A minibinder against the bacterial nucleoid-associated protein ACD_44C00315G0010

The starting design is a 90-residue minibinder of three helices that lies against two helical stretches of the nucleoid-associated protein ACD_44C00315G0010, one near each end of the target chain. All structures and binding effects described here are computational predictions, not measurements.

Target sequence: MADMSNLMKQAQAMQGKLQEIQKQIENLNVTGIAGAGSVKIEITGRHKAKKVEIDDSLLTNKPVLEELICAAFDDAVSKIEKASQDHLRLLTSDFSPDKDK

Starting design: SNEAAREVIRLAEEAIRRFNNLSDDPERVPDEVQIVIDLVDRIIEILRENPGNDRSPREVEQLVAILERVRDLLERLLEFFPRRGRRRNQ

Predicted structure:
């Protein structure tokens, strides 16, 4: 029946859209920063750490370094969450032409 | 049955409508995506309970497989929004 075929096409379209959204978000990169840039942590959209940069001055102050690593990671996660939300909104807002009027 | 088919179509239209109209409030997005997941789950349930005498069993099985993949992708989408849309600072 046309109803089942149309439902199949709609499901396939939604699957494709979700795959595109996931791919774009997974390919995001952000840099979390703390201590005025003395600690930088780069993460991906899958929250994988790619790079850590630590200013040499922190290597002799372990408690401060540990605190700044946590802060830089929190900043990176916050940035990736924001970017993910912005991408989701961009990809879905194109299908709501009249709702805001 | 005809009733089951109509319900599947209604639920599918509602799921698509909700997904295409997610809120501007990022804190509400996880709850809204969960509603779409629940609608997809209900469609799968109805299709499995009503394989239909007049439907091709393979077409229904193919549709269920696609819907399960859609459900899985929606769950993975939630991973990018780790908050439940509620703040604990109220």
């Amino acid at each position: 029946m046309a109803d089942m075929s149309n439902l199949m096409k709609q499901a396939q379209a939604m699957q494709g859209k979700l795959q595109e959204i996931q791919k774009q978000i997974e390919n995001l990169n952000v840099t979390g920063i703390a201590g005025a840039g003395s600690v930088k942590i780069e993460i991906t959209g899958r929250h994988k750490a790619k790079k850590v940069e630590i200013d040499d001055s922190l290597l002799t102050n372990k408690p401060v370094l540990e605190e700044l690593i946590c802060a830089a990671f929190d900043d990176a996660v916050s940035k990736i969450e924001k970017a993910s939300q912005d991408h989701l909104r961009l990809l879905t807002s194109d299908f709501s032409p009249d709702k805001d009027k | 049955s005809n009733e089951a088919a109509r319900e599947v179509i209604r639920l599918a239209e509602e799921a698509i409508r909700r997904f295409n109209n997610l809120s501007d409030d990022p804190e509400r997005v996880p709850d809204e995506v969960q509603i779409v997941i629940d609608l997809v789950d209900r469609i799968i349930e109805i299709l499995r309970e009503n394989p239909g005498n007049d439907r091709s069993p393979r077409e229904v099985e193919q549709l269920v497989a696609i819907l399960e993949r859609v459900r899985d992708l929606l769950e993975r989408l939630l991973e990018f929004f780790p908050r439940r849309g509620r703040r604990r600072n109220q």

The binder's third helix follows the target's N-terminal helix, from binder Leu63 against target Met4, Leu7 and Met8 to binder Phe80 against target Gln22, Ile25 and Glu26. On the binder's first helix, Phe19 touches both target stretches. Binder Leu22, Leu77 and Phe81 gather around target Leu88, and binder Asp24 forms a salt bridge with target Arg89.

If proline 26 to arginine and arginine 76 to histidine are introduced into the binder, binding is predicted to improve. Pro26 rests on target Gln85; Arg26 keeps that contact and adds a salt bridge to target Glu81. Binder position 76 only grazes target Gln22 either way, so the new charge pair is the likelier cause, though neither mutation is tested alone. Both are carried forward in the best design so far.

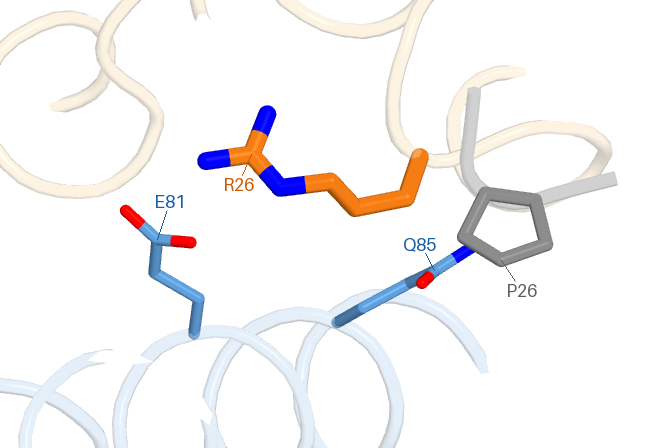
Proline 26 to arginine beside target Glu81 and Gln85, with the old side chain gray, the new one orange and target residues blue. Only one of the repeated predictions is pictured each time, with dashes for its possible hydrogen bonds; the text goes by what most predictions agree on, which may be fewer bonds.

Computed against the best design so far, valine 29 to methionine with phenylalanine 80 to arginine is about flat for binding. Met29 extends valine's contact with target Leu88 to Gln85 and Arg89. Arg80 stays on target Ile25 and trades the ring's other packing for a salt bridge to Glu26 and a hydrogen bond to the Gly45 backbone. Gains and losses may cancel, and neither mutation is kept.

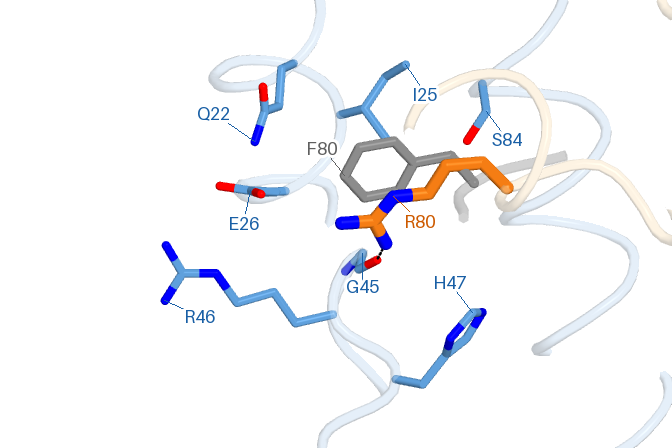
Phenylalanine 80 to arginine, with target Gln22, Ile25, Glu26 and Gly45.

Phenylalanine 19 to threonine with phenylalanine 81 to tryptophan probably leaves the binder holding far less tightly, by prediction. Phe19 spans target Met14, Lys17, Leu18, Ile21, Thr92 and Phe95, whereas the small threonine reaches only Met14. Trp81 retains target Gln85 and Leu88 but loses Ile25 and Ser84. Emptying a largely hydrophobic site plausibly does much of the damage, though both mutations may contribute. They are dropped.

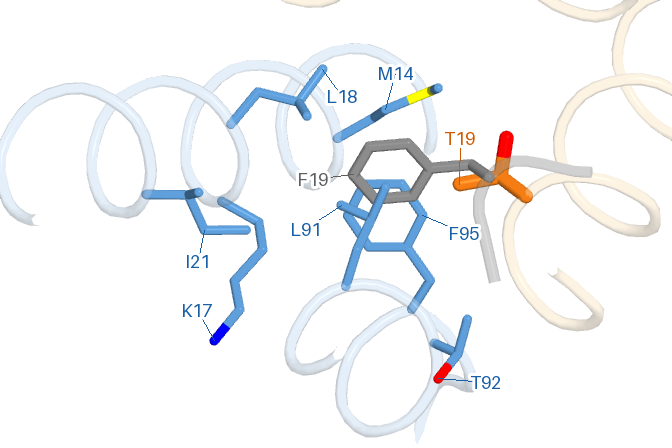
Phenylalanine 19 to threonine, with target Met14, Lys17, Leu18, Ile21, Thr92 and Phe95.

The variant with glutamine 62 to leucine and proline 82 to lysine, modelled with the target, is seemingly a weaker binder. Leu62 settles on target Met8, which glutamine only brushes, while Lys82 loses proline's faint contact with target Glu81. Binder Phe80 also leaves target Gln22 and Glu26. The rigid proline may help position that end of the binder. Neither mutation is retained.

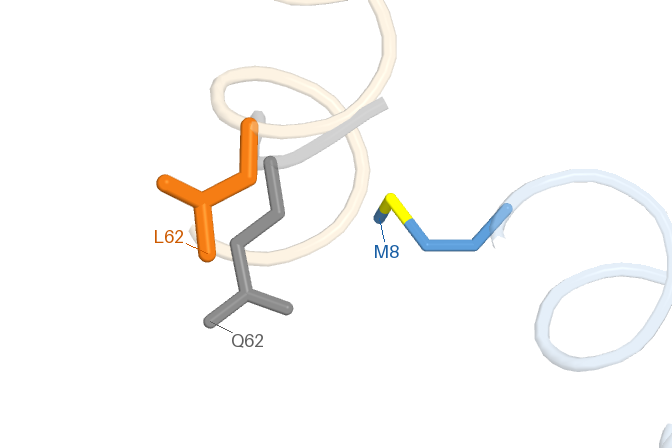
Glutamine 62 to leucine, with target Met8.

If valine 29 to methionine, valine 33 to leucine and arginine 55 to methionine are introduced, binding is expected to weaken. Met29 adds target Gln85 to Leu88, and Met55 gains target Met4. Binder position 33 has no lasting target contact before or after. These local gains do not explain the decline, though binder Val8, Phe19 and Phe81 each lose some packing. The variant is set aside.

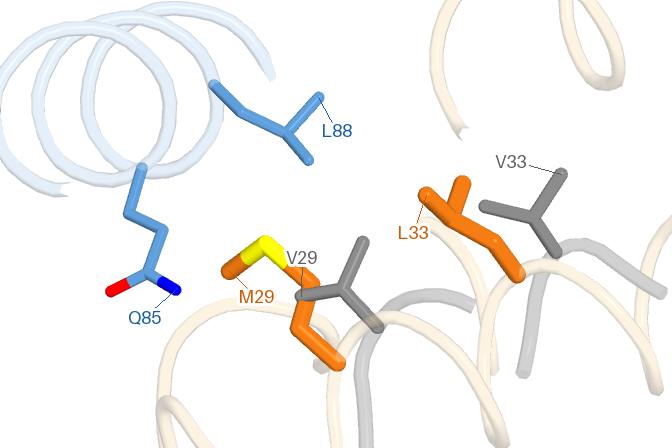
Valine 29 to methionine and valine 33 to leucine, with target Gln85 and Leu88.

For isoleucine 16 to aspartate, phenylalanine 19 to aspartate and histidine 76 to serine, the computed outcome is strongly negative for binding. Ile16 lies against target Gln10, Phe95 and Pro97, next to the broad patch under binder Phe19. Neither aspartate holds on to the target, and the binder shifts position; Ser76 still just grazes target Gln22. Short, charged side chains presumably suit this greasy surface poorly. None is kept.

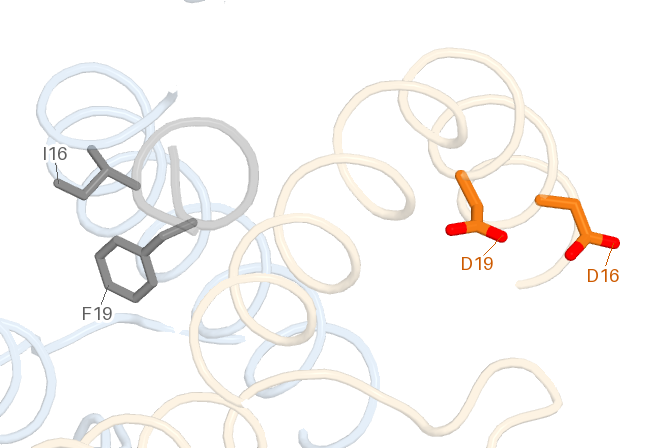
Phenylalanine 19 to aspartate and isoleucine 16 to aspartate, with the old binder laid onto the new pose.

Valine 70 to leucine, glutamate 79 to isoleucine and phenylalanine 80 to leucine probably loosen binding, as modelled. Leu70 meets the same target Met14 and Gln15 as valine, and binder position 79 remains at the edge of target His47. Leu80 keeps target Gln22 and Ile25 but loses Glu26. Binder Ile16 and Phe19 also shed contacts, perhaps because extra bulk at position 70 disturbs the fit nearby. The mutations are discarded.

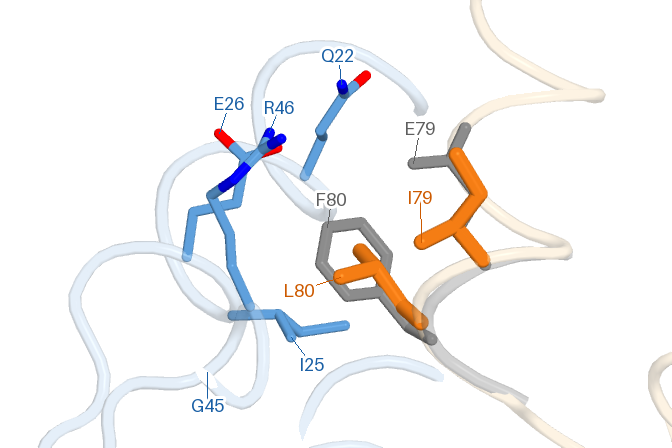
Phenylalanine 80 to leucine and glutamate 79 to isoleucine, with target Gln22, Ile25 and Glu26.

Modelled in the complex, the variant with isoleucine 66 to alanine, arginine 69 to tyrosine and histidine 76 to phenylalanine appears a much weaker binder. Ile66 covers target Met8, Ala11 and Gln12, whereas alanine merely skims Gln15. Tyr69 keeps target Gln15 and adds a hydrogen bond to Gln19, and Phe76 gains packing against target Gln22 and Ile25. Losing the isoleucine may outweigh these additions, although its effect is not isolated. The variant is dropped.

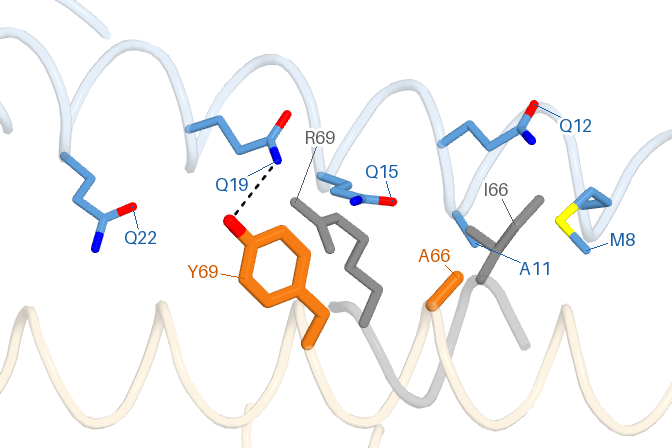
Isoleucine 66 to alanine and arginine 69 to tyrosine, with target Met8, Ala11, Gln12, Gln15 and Gln19.

If phenylalanine 19 to serine, aspartate 25 to serine and valine 29 to tyrosine are introduced, predicted binding weakens. Ser19 retains only a trace of the ring's contact with target Met14 and Phe95, and Ser25 loses a light touch on target Gln85. Tyr29 reaches beyond target Leu88 to Arg89 and hydrogen-bonds to Thr92, apparently too little to make up for the missing ring. None is carried forward.

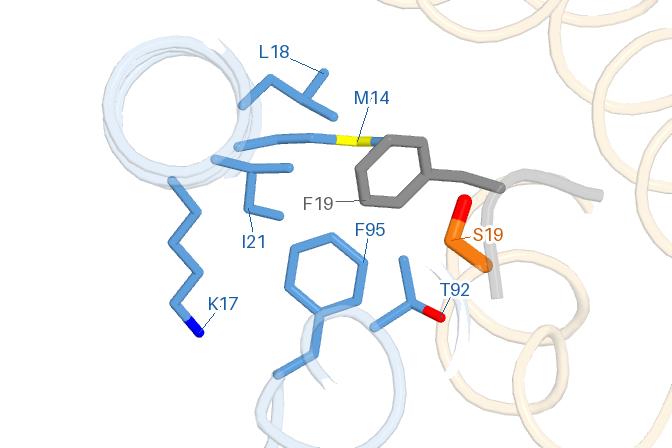
Phenylalanine 19 to serine, with target Met14, Leu18, Thr92 and Phe95.

Computed against the best design so far, arginine 6 to valine, aspartate 25 to leucine and leucine 73 to glutamine are together negative for binding. Neither Val6 nor Leu25 engages the target. Gln73 stays on target Gln15 and Leu18 but gives up Gln19. A polar amide is probably a poorer partner than leucine for target Leu18, though the other mutations could act through the fold. All are left behind.

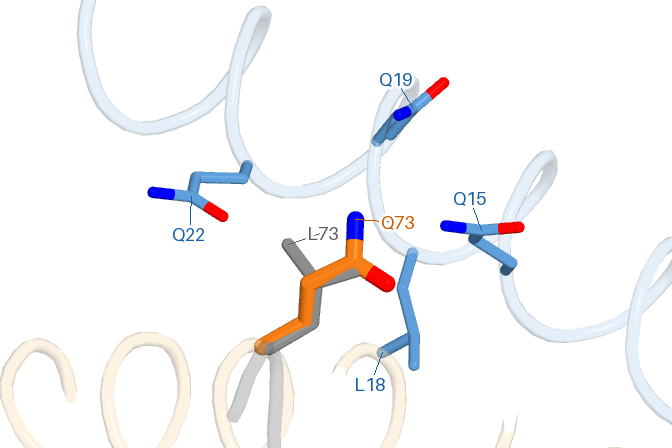
Leucine 73 to glutamine, with target Gln15, Leu18, Gln19 and Gln22.

Asparagine 20 to arginine, arginine 55 to tyrosine and glutamine 62 to arginine probably leave the binder holding more tightly, by prediction. Arg20 keeps asparagine's contact with target Phe95 and adds a hydrogen bond to its backbone. Tyr55 rests on target Met4, which Arg55 no longer steadily touches, and Arg62 firms up a marginal contact with target Met8. The gain may be shared between both ends of the target chain. All three mutations join the best design so far.

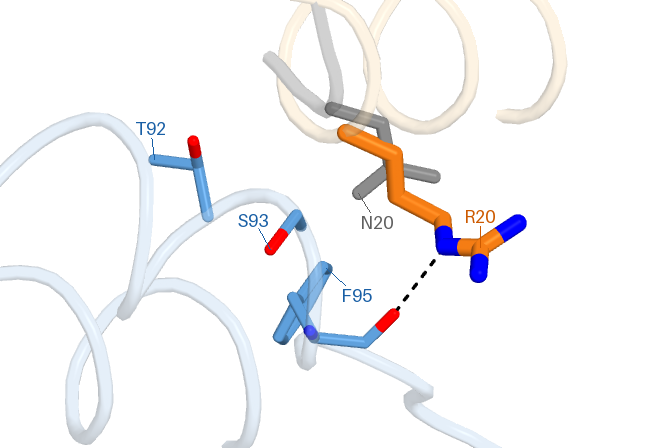
Asparagine 20 to arginine, with target Thr92, Ser93 and Phe95.

The modelled variant with valine 29 to methionine, isoleucine 46 to leucine and phenylalanine 80 to arginine is seemingly no different as a binder. Met29 again spreads over target Gln85, Leu88 and Arg89, while binder position 46 stays off the interface. Arg80 keeps target Ile25, loses Gln22 and Glu26, and hydrogen-bonds to the Gly45 backbone. It looks like another even trade and is not adopted.

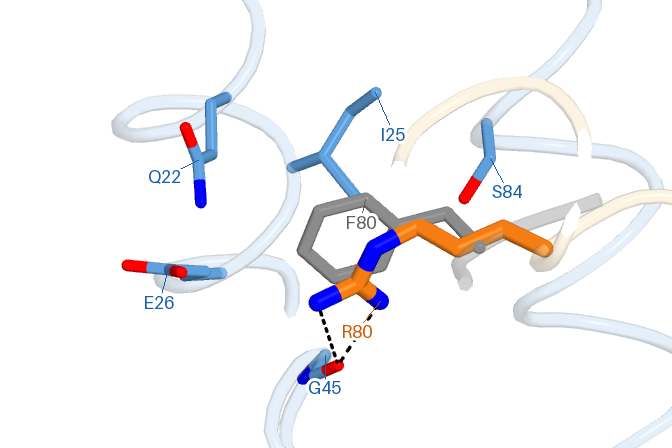
Phenylalanine 80 to arginine, with target Gln22, Ile25, Glu26, Gly45 and Ser84.

If leucine 22 to phenylalanine, leucine 73 to valine and leucine 74 to glutamate are introduced, binding is predicted to weaken. Phe22 adds target Thr92 to Leu88. Val73 keeps target Leu18 but exchanges Gln15 and Gln19 for Gln22, and Glu74 puts a carboxylate where leucine meets target Leu18. Both the shorter side chain and the charge beside a hydrophobic residue could be costly. The variant is not kept.

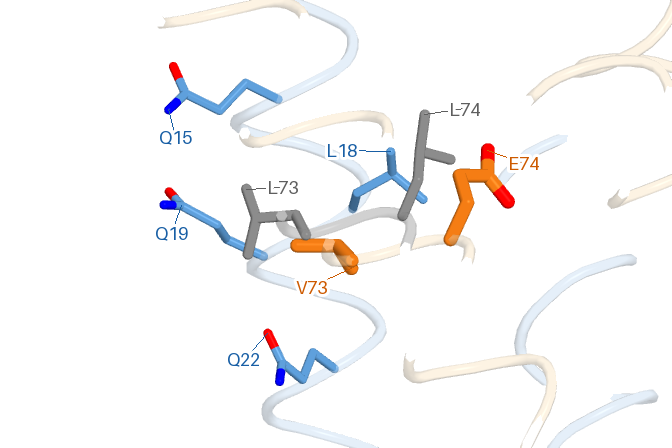
Leucine 73 to valine and leucine 74 to glutamate, with target Gln15, Leu18, Gln19 and Gln22.

For tyrosine 55 to arginine, histidine 76 to arginine and leucine 77 to isoleucine, the computed outcome is roughly flat for binding. Arg55 here lies on target Met4 as tyrosine does, suggesting the ring is dispensable. Arg76 makes fuller contact with target Gln22, and Ile77 meets target Ile21 and Gln22 in place of Leu88. The best design so far is unchanged.

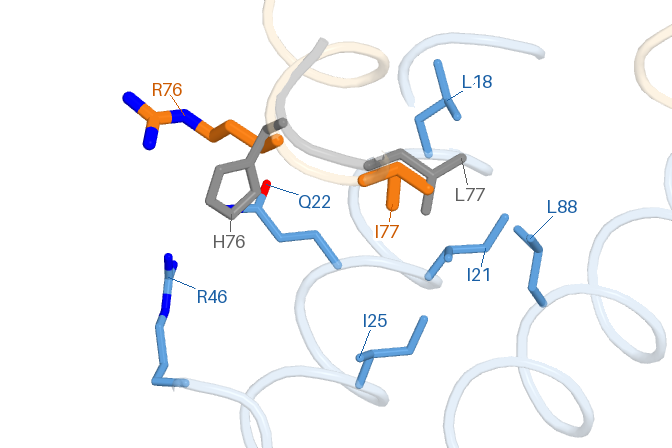
Leucine 77 to isoleucine and histidine 76 to arginine, with target Ile21, Gln22 and Leu88.

Arginine 26 to proline, valine 29 to tyrosine and leucine 73 to isoleucine probably leave the modelled binder attached less tightly. Pro26 forfeits the salt bridge to target Glu81 and the packing on Gln85. Tyr29 again adds target Arg89 and a hydrogen bond to Thr92, while Ile73 swaps target Gln15 for Gln22. The result fits a useful role for Arg26, though the other mutations may matter too. None is retained.

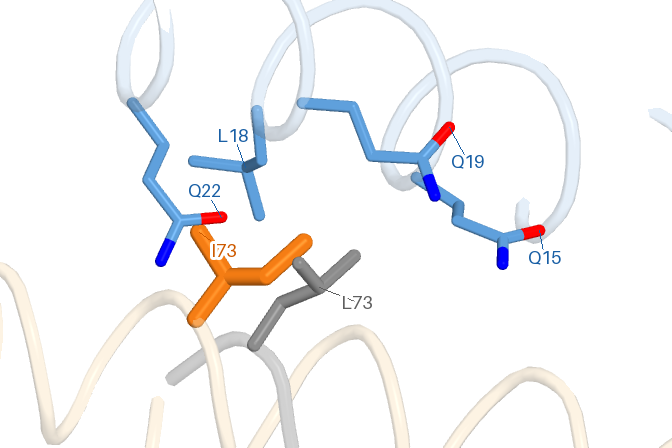
Leucine 73 to isoleucine, with target Gln15, Leu18, Gln19 and Gln22.

The variant with tyrosine 55 to leucine and phenylalanine 80 to aspartate, modelled with the target, seems to bind about as well. Leu55 preserves the contact with target Met4. Asp80 loses target Gln22, Glu26 and Gly45 but stays on Ile25 and forms a salt bridge with Arg46, which may repay the lost packing. Neither mutation is adopted.

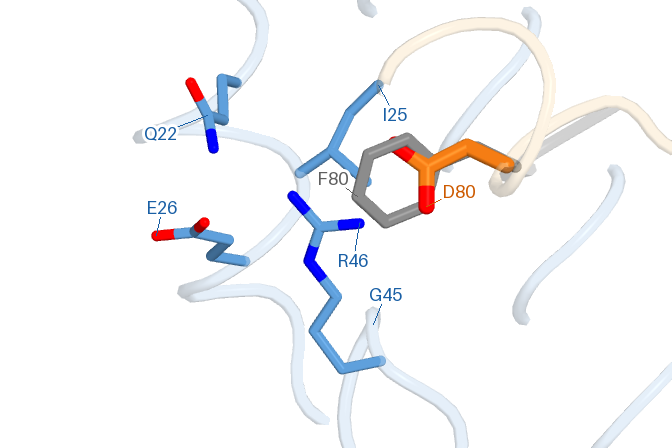
Phenylalanine 80 to aspartate, with target Gln22, Ile25, Glu26, Gly45 and Arg46.

If arginine 62 to glutamate and phenylalanine 80 to arginine are introduced, binding is expected to stay about the same. Glu62 lies against target Met8 as arginine does, suggesting that the carbon chain matters more there than the charge. Arg80 keeps target Ile25 and again exchanges other packing for a hydrogen bond to the Gly45 backbone. Neither is carried forward.

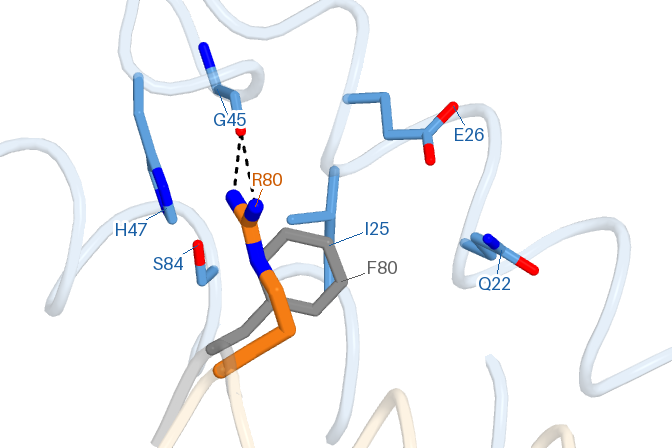
Phenylalanine 80 to arginine, with target Gln22, Ile25, Glu26, Gly45 and His47.

The best design overall carries asparagine 20 to arginine, proline 26 to arginine, arginine 55 to tyrosine, glutamine 62 to arginine and arginine 76 to histidine. It is predicted to bind better than the starting design, and its interface is modelled with confidence.

Final design: SNEAAREVIRLAEEAIRRFRNLSDDRERVPDEVQIVIDLVDRIIEILRENPGNDYSPREVERLVAILERVRDLLEHLLEFFPRRGRRRNQ

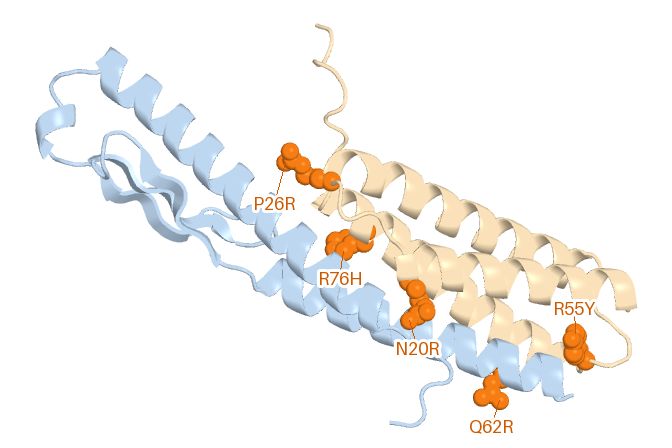
The final complex, with the target pale blue, the binder pale orange and side chains that differ from the start as orange spheres.

For this target, the predictions favor a hydrophobic core with polar links at its edges, although each position's role is inferred from combined mutations. The core calls for a large aromatic side chain at binder position 19, spanning target Met14, Leu18, Thr92 and Phe95, with isoleucine beside it at position 16. On the binder's third helix, they favor Ile66 against target Met8 and Ala11, and leucines at positions 73 and 74 against target Leu18. At the edges, they favor binder Arg26 paired with target Glu81 and binder Arg20 reaching the backbone of target Phe95.

Binder positions 55 and 62 accept varied side chains that can lie on target Met4 and Met8, and position 80 tolerates either charge when it keeps target Ile25 and finds a polar partner. The predictions argue against small or charged residues at binder position 19, acids at 16 or 74, trimming Ile66, and replacing Leu73. Larger side chains at binder position 29 add contacts, but no variant carrying one improves predicted binding.